# Fitting a nanobody to a Devosiaceae transcriptional regulator

This site posed a problem of mixed chemistry. Its strands displayed greasy side chains, while the surrounding loops and helices placed acids and bases close together. A binder had to cover the nonpolar patch and accommodate both kinds of charge.

The target was a transcriptional regulator from Devosiaceae, possibly a single domain of it: MTPDFTPPELDQLLHQPTRTRIVAYLAARQEASFSELKRVLQLSDGNLKSHLQKLENAAYLQSHQLGGDGRPQSIYRLSKKGHAALVDYVKQLQVLMPTADLASEQHLSRPLAPKPTN

The starting binder was a 124-residue nanobody: EVQLVESGGGLVQPGGSLRLSCAASGRISDDEIAGWYRQAPGKGRELVAGISLRGGLTGYADSVKGRFTISRDNAKNTLYLQMNSLRPEDTAVYYCAFEEFYDSDYDTGSYYYWGQGTLVTVSS

Co-folded model of the target and the binder:
Amino acid sequence: MTPDFTPPELDQLLHQPTRTRIVAYLAARQEASFSELKRVLQLSDGNLKSHLQKLENAAYLQSHQLGGDGRPQSIYRLSKKGHAALVDYVKQLQVLMPTADLASEQHLSRPLAPKPTN
Amino acid sequence: EVQLVESGGGLVQPGGSLRLSCAASGRISDDEIAGWYRQAPGKGRELVAGISLRGGLTGYADSVKGRFTISRDNAKNTLYLQMNSLRPEDTAVYYCAFEEFYDSDYDTGSYYYWGQGTLVTVSS
Repeated sequence: MTPDFTPPELDQLLHQPTRTRIVAYLAARQEASFSELKRVLQLSDGNLKSHLQKLENAAYLQSHQLGGDGRPQSIYRLSKKGHAALVDYVKQLQVLMPTADLASEQHLSRPLAPKPTN
Repeated sequence: EVQLVESGGGLVQPGGSLRLSCAASGRISDDEIAGWYRQAPGKGRELVAGISLRGGLTGYADSVKGRFTISRDNAKNTLYLQMNSLRPEDTAVYYCAFEEFYDSDYDTGSYYYWGQGTLVTVSS
């Protein structure tokens, strides 16, 4: 009999490609300007601002203004909450993969990768 | 905990230059944002220039772009504002500030440390 499986609810903020990419980029780069995010993600000002506002309202990131008031020169940093949310989101996606028994078997049964030789 | 002392203000003719300094006492985290703000009579305090201490990214108010440069000297724990091509509308009290972040499991936010200000007057 297969075990009971209830698919996890996915984080609604992170289950959107643009917001996932924003959060992942900030996790890798520690901080980024509005201009940098706009360039990397190829978005309009309004679209990027909308996604950043949603993430900030959820406290997934912090913004800090460095200048400008009509076109804010802000930097963005991932908060601890945002980082934890990204980690949990990845775990939720991994749970959707039916490979847990294979991963346990590979770990216990035999090593998959010999040490590289140079 | 952090004490900030501005200096370098004064009276200058239009087109002139000044360099403001902000000496910080105490430990400054690389997570902090530093900036210069100004307040003209009858107006609110506005951000003039900011710098990320972690990454060195800078930003400027539109009215000062190309004329003002923010910088820091990590060894001296000092923030600078080089002001060139000064105009009468730059007349204000200039304040340095450091934004100290807190980021806990249940709360995030920031707290500002302010200096007492230095007066810059641009007049013929």

Every structure and outcome here reflects a computer prediction, not a laboratory measurement. Residues are numbered sequentially along each chain, without an antibody numbering scheme.

At the start, binder Ile33, Leu47 and Leu57 covered the target's strands around Leu66 and Ile75. Among the binding loops, CDR2 met target Glu31, and CDR3 reached target His64 and Lys80. Each mutant added one swap to the best design so far, and only improvements were carried forward.

## The CDR2 tip and the CDR3 periphery

Under p.Gly55Arg, the predicted interface became stronger. The CDR2 glycine had offered only a backbone hydrogen bond to target Glu31. Arginine kept that bond, packed against Glu31, hydrogen-bonded to its backbone and formed a salt bridge with target Glu36 in a helix. These additions apparently outweighed the nearby positive charge of target Arg29 and the loss of binder Ser52's hydrogen bond to target Arg77. The swap was kept.

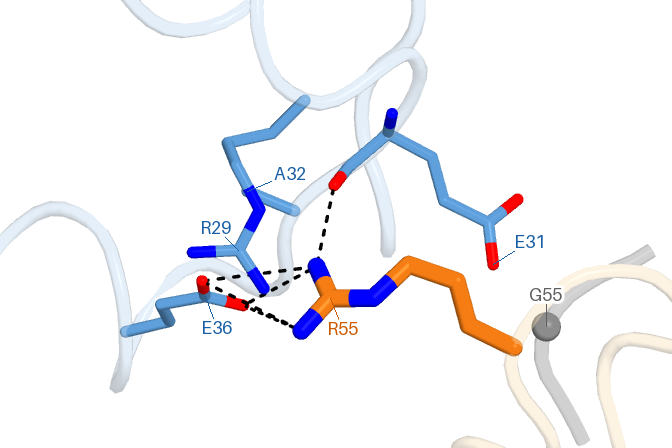
The p.Gly55Arg site, with the old side chain in gray, the new one in orange and target Arg29, Glu31, Ala32 and Glu36 in blue. Throughout, dashed lines are the polar contacts of just the one model drawn; a bond that most other predictions lack is treated as absent in the text.

With p.Tyr111Lys applied, predicted binding was maintained. Neither tyrosine nor lysine at this CDR3 position made lasting contact with the target, so the new charge probably had no partner. Binder Phe101 stopped packing against target Arg77, at no evident cost.

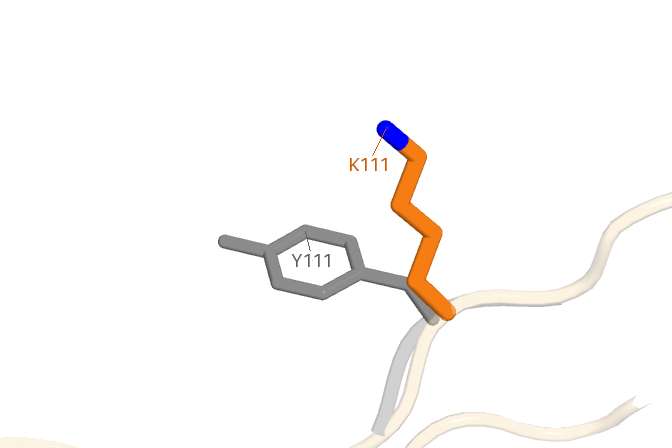
The p.Tyr111Lys site, with no target residue close enough to draw.

## CDR1 and the strand face

With p.Ile33Val, the computed affinity stayed about where it was. The CDR1 isoleucine had rested on target His64, Leu66 and Ile75, whereas the shorter valine reached only Leu66. Binder Glu99 gained a hydrogen bond to His64. Either that compensated, or nonpolar contact with Leu66 was enough here.

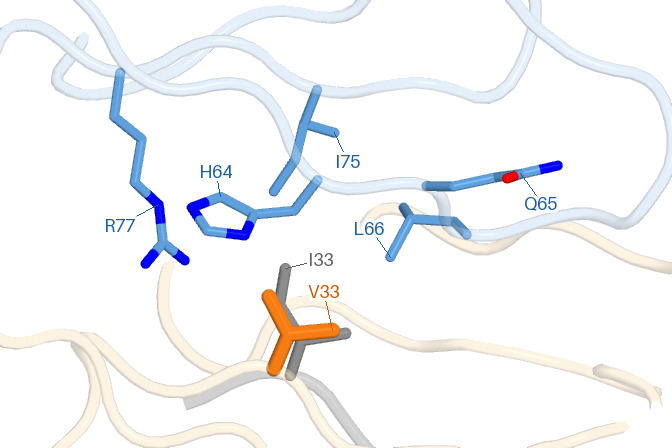
The p.Ile33Val site with target His64, Gln65, Leu66, Ile75 and Arg77.

The p.Glu32Ala mutant showed a gain in predicted affinity. Both glutamate and alanine at this CDR1 position merely grazed target Arg77, and binder Phe101 lost its packing against that arginine. The contacts did not explain the gain, although removing an acid from the binder's Asp30, Asp31 and Glu32 cluster may have eased repulsion within the loop. Ala32 joined Arg55 in the best design so far.

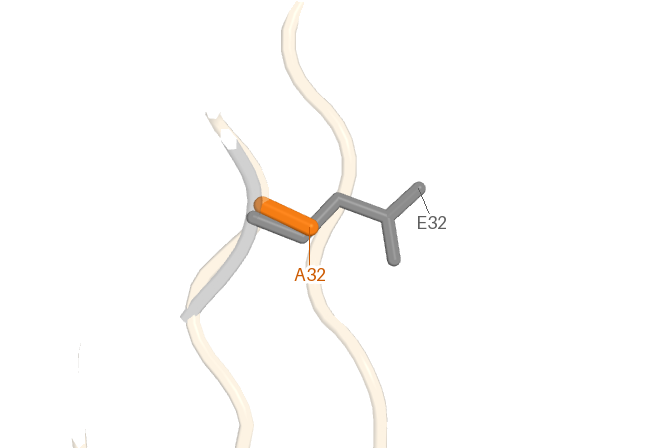
The p.Glu32Ala site, with no target residue near enough to show.

## The flanks of CDR2

Carrying p.Thr58Ser, the binder was expected to associate about as readily as the best design so far. Threonine had only brushed target Leu66, and serine brushed Leu66 and Gln73, so the missing methyl group seemed to matter little. Binder Arg54 moved its hydrogen bond from the backbone of target Gln30 to the side chain and was no longer close to target Arg77.

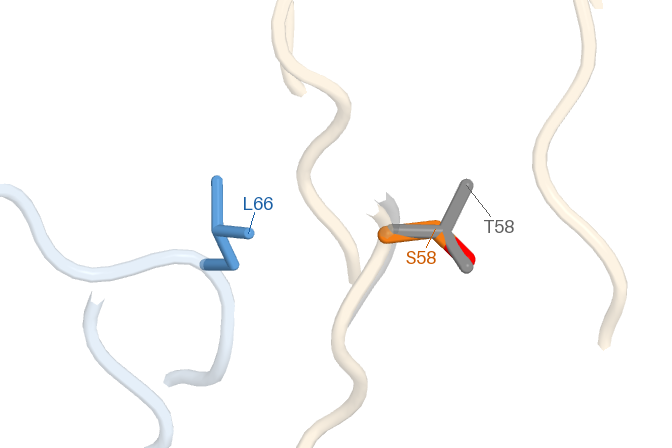
The p.Thr58Ser site beside target Leu66.

For p.Ile51Tyr, the prediction in a word was neutral. Despite its larger ring, tyrosine made the same marginal contact with target Leu66 as isoleucine. Binder Ser52 regained its hydrogen bond to target Arg77, and binder Tyr60 paired backbones with target Gly68, yet these additions brought no clear benefit.

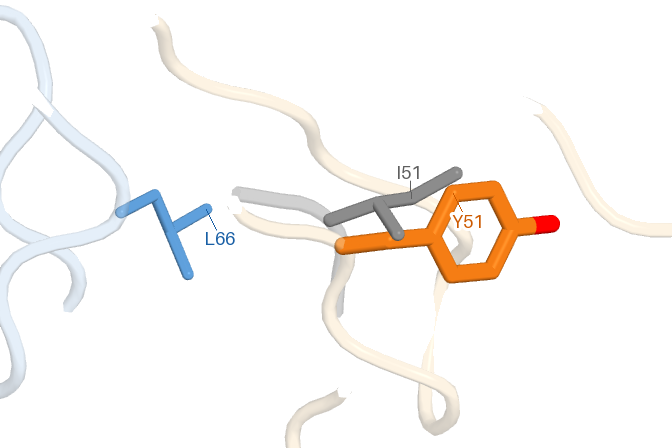
The p.Ile51Tyr site beside target Leu66.

Under p.Gly59Leu, the modelled interface became far weaker. The CDR2 glycine had lain close to target Leu66, Gly67 and Gln73 with little contact. Leucine packed against Leu66, Gln73 and Ile75, and binder Phe101 returned to target Arg77. However, binder Gly50 lost its backbone pairing with Leu66, and binder Leu47 left target Gln65. The new side chain probably acted as a wedge where the proteins needed to lie close together.

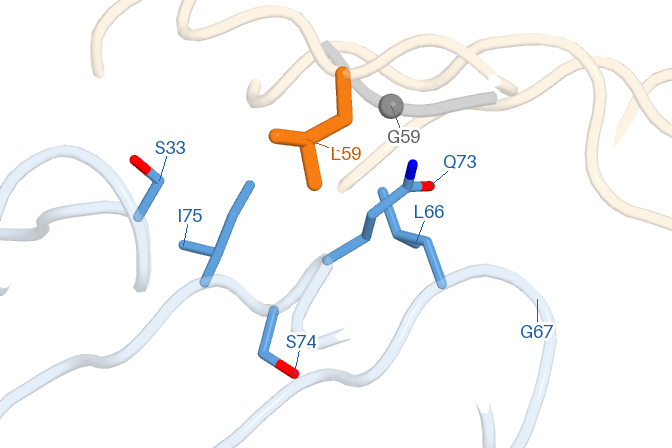
The p.Gly59Leu site among target Ser33, Leu66, Gly67, Gln73, Ser74 and Ile75.

## Along CDR3

With p.Phe101Met applied, binding was predicted to hold steady. Methionine leaned on target His64 as phenylalanine had, suggesting that this CDR3 contact did not require a ring. Binder Tyr60 and Glu99 gained hydrogen bonds to target Gly68 and His64, respectively, while binder Ile33 slipped off target Leu66.

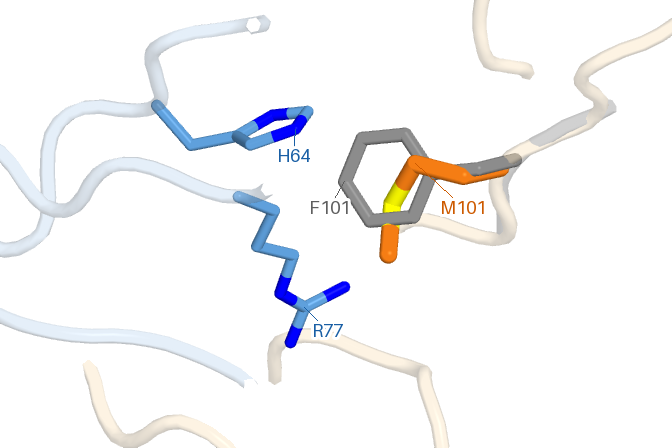
The p.Phe101Met site with target His64 and Arg77.

With p.Gly109Asp, the expected affinity barely moved. Neither residue engaged the target consistently, so the added acid presumably faced solvent. Elsewhere in CDR3, Thr108 settled against target Gln62 and Asp103 lost a hydrogen bond to the backbone of target Lys80.

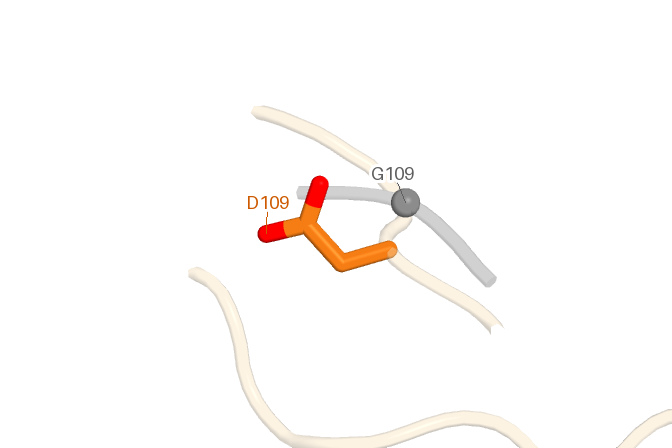
The p.Gly109Asp site, with no target residue within drawing range.

The p.Ser104Thr mutant brought no real change in computed affinity. Serine had only skimmed target Lys80, and threonine had no stable contact, so there was little to lose. Binder Glu46 came near the like-charged target Asp69 without an obvious penalty.

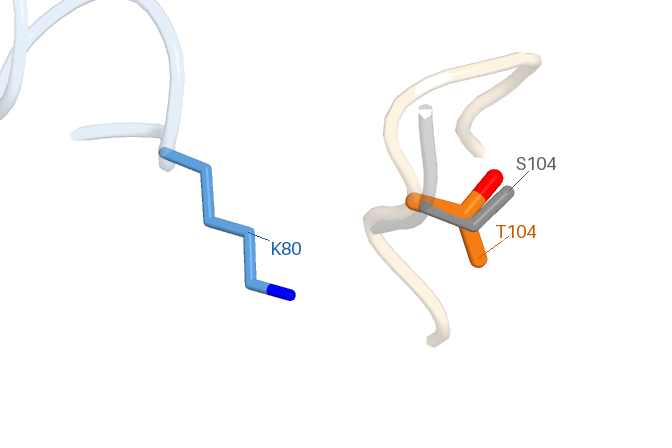
The p.Ser104Thr site near target Lys80.

## Around His64 and Leu66

Carrying p.Ile33Arg, the binder was predicted to associate less readily than the best design so far. Arginine retained isoleucine's contact with target Leu66 and hydrogen-bonded to the backbone of target Gln65, but gave up His64 and Ile75. Binder Asp31 traded its backbone hydrogen bond to target Arg77 for a salt bridge, binder Glu99 bonded to His64, and binder Arg54 stopped packing on target Glu31. Valine had surrendered the same His64 and Ile75 contacts harmlessly, so the likelier problem was a long, charged side chain on a largely nonpolar patch near Arg77.

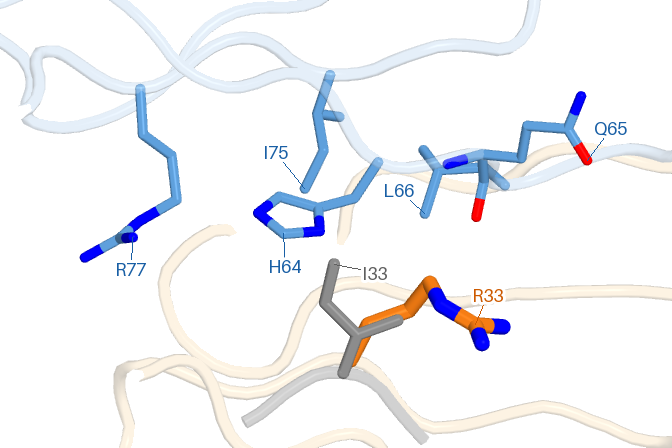
The p.Ile33Arg site with target His64, Gln65, Leu66, Ile75 and Arg77.

For p.Phe101Tyr, the computed verdict was a tie. The ring still rested against target His64, and the added hydroxyl found no hydrogen-bond partner on the target.

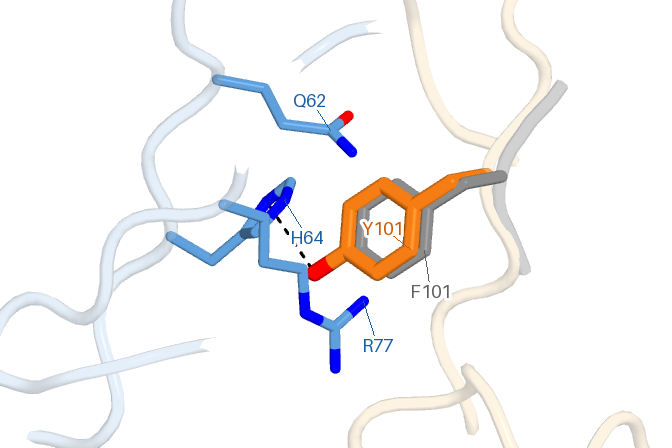
The p.Phe101Tyr site with target Gln62, His64 and Arg77.

Under p.Gly59Arg, the predicted interface became much weaker. Where glycine had made only glancing contacts, arginine packed on target Gln73 and hydrogen-bonded to its backbone. Binder Tyr60 lost its own bond to Gln73, and the links from binder Gly50 to target Leu66 and from binder Leu47 to target Gln65 broke again. Since both a nonpolar and a charged replacement fared badly, bulk was the probable cause.

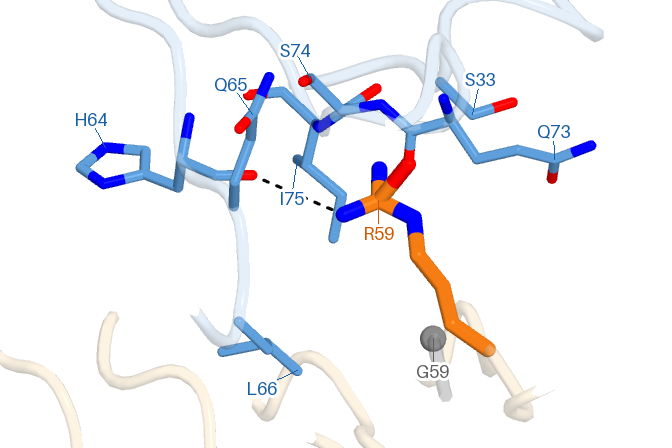
The p.Gly59Arg site with target residues including Gln65, Leu66, Gln73 and Ile75.

With p.Phe101Leu applied, modelled binding was essentially preserved. Leucine kept the contact with target His64 and also reached target Arg77. Binder Glu99 bonded to His64 and binder Thr108 touched target Gln62, while binder Ile33 left target Leu66. Position 101 thus seemed to accept a range of sizable, uncharged side chains.

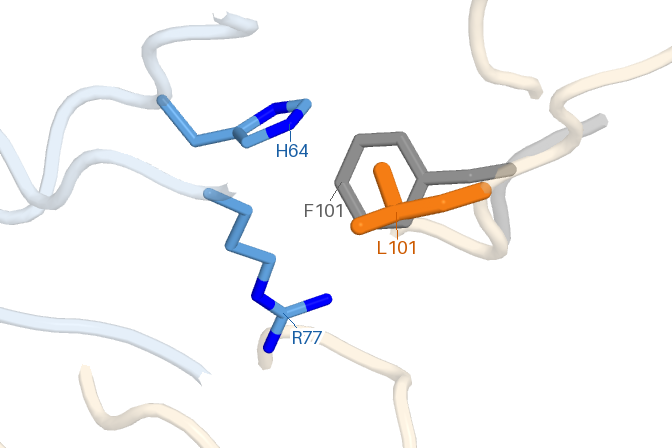
The p.Phe101Leu site with target His64 and Arg77.

## CDR2 from base to tip

With p.Arg55Gly, the predicted affinity fell. Restoring glycine, now alongside binder Ala32, left only the backbone hydrogen bond to target Glu31. The salt bridge to target Glu36 disappeared, as did the side chain's packing against target Arg29 and Glu31 and its bond to the Glu31 backbone. Binder Tyr60 gained backbone pairing with target Gly68, which apparently could not compensate.

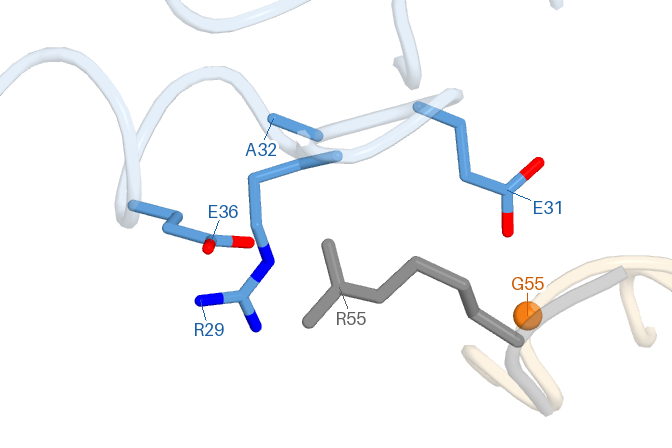
The p.Arg55Gly site with target Arg29, Glu31, Ala32 and Glu36.

The p.Gly50Lys mutant showed a gain in modelled affinity. Glycine at the base of CDR2 had paired backbones with target Leu66. Lysine instead packed against Leu66 and hydrogen-bonded to the backbone of target Gln65, a role suited to its hydrocarbon stem and amino tip. Binder Tyr60 paired with target Gly68, while binder Ile33 left target Ile75 and binder Leu47 left Gln65 and Leu66. The position 59 mutants had also lost the Gly50 pairing, but lysine supplied a replacement grip on the same strand, which may explain the difference. The swap was kept.

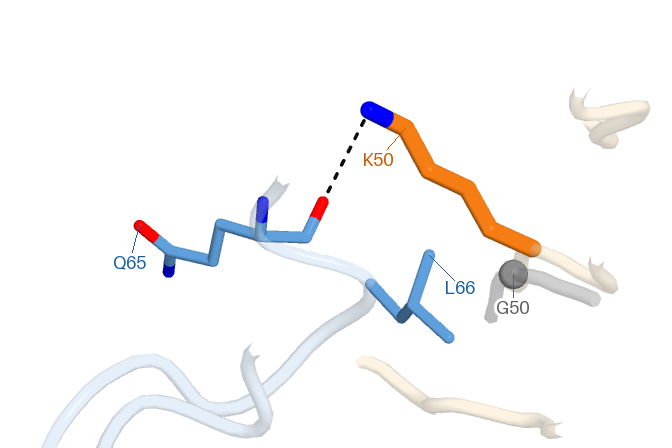
The p.Gly50Lys site with target Gln65 and Leu66.

Carrying p.Arg55Gln, the binder was expected to associate less readily than the best design so far. Glutamine preserved the packing and backbone hydrogen bond to target Glu31, but its side chain bonded to the backbone of target Arg29 instead of Glu31's, and the Glu36 salt bridge vanished. Elsewhere, binder Lys65 formed a salt bridge with target Asp69, and binder Ile33 left target Arg77. Together with the glycine result, this suggested that arginine's charge and reach mattered at position 55.

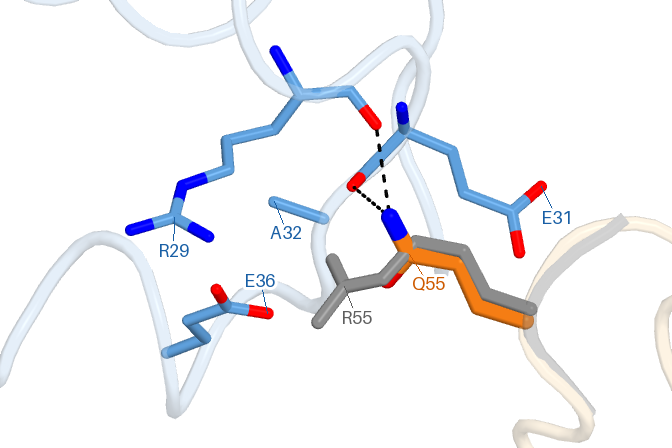
The p.Arg55Gln site with target Arg29, Glu31, Ala32 and Glu36.

## The whole interface

The overall best design was p.Glu32Ala/p.Gly50Lys/p.Gly55Arg, which had a confidently modelled interface and was predicted to bind far better than the starting nanobody.

Its sequence was: EVQLVESGGGLVQPGGSLRLSCAASGRISDDAIAGWYRQAPGKGRELVAKISLRRGLTGYADSVKGRFTISRDNAKNTLYLQMNSLRPEDTAVYYCAFEEFYDSDYDTGSYYYWGQGTLVTVSS

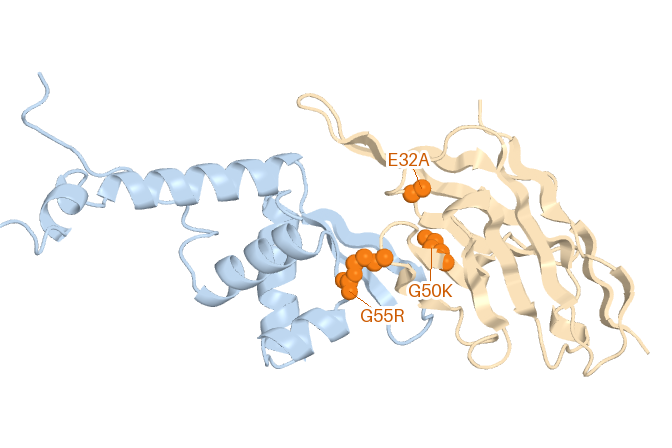
The final complex, with the target in pale blue, the binder in pale orange and side chains that differ from the start as orange spheres.

## What this target wants

The predictions favored a binder that gripped the strand face and the acidic patch beside it. Arginine at binder position 55 spanned target Glu31 and Glu36, supported by binder Ser52, Arg54 and Leu57 around Glu31. Lysine at position 50 covered target Leu66 and bonded to the Gln65 backbone, while binder Tyr60 added backbone bonds to target Gly68 and Gln73. Position 33 suited a branched nonpolar residue, and position 101 accepted phenylalanine, tyrosine, methionine or leucine against target His64. Alanine was preferred to glutamate at position 32, for reasons the contacts left unclear. Binder Asp103 and Asp105 engaged target Lys80, though neither was varied.

The predictions argued against arginine at position 33, against glycine or glutamine at position 55, and most strongly against bulk in place of binder Gly59. Swaps at the peripheral positions 51, 58, 104, 109 and 111 made little difference. New contacts alone were a poor guide, because each had to be weighed against what it displaced.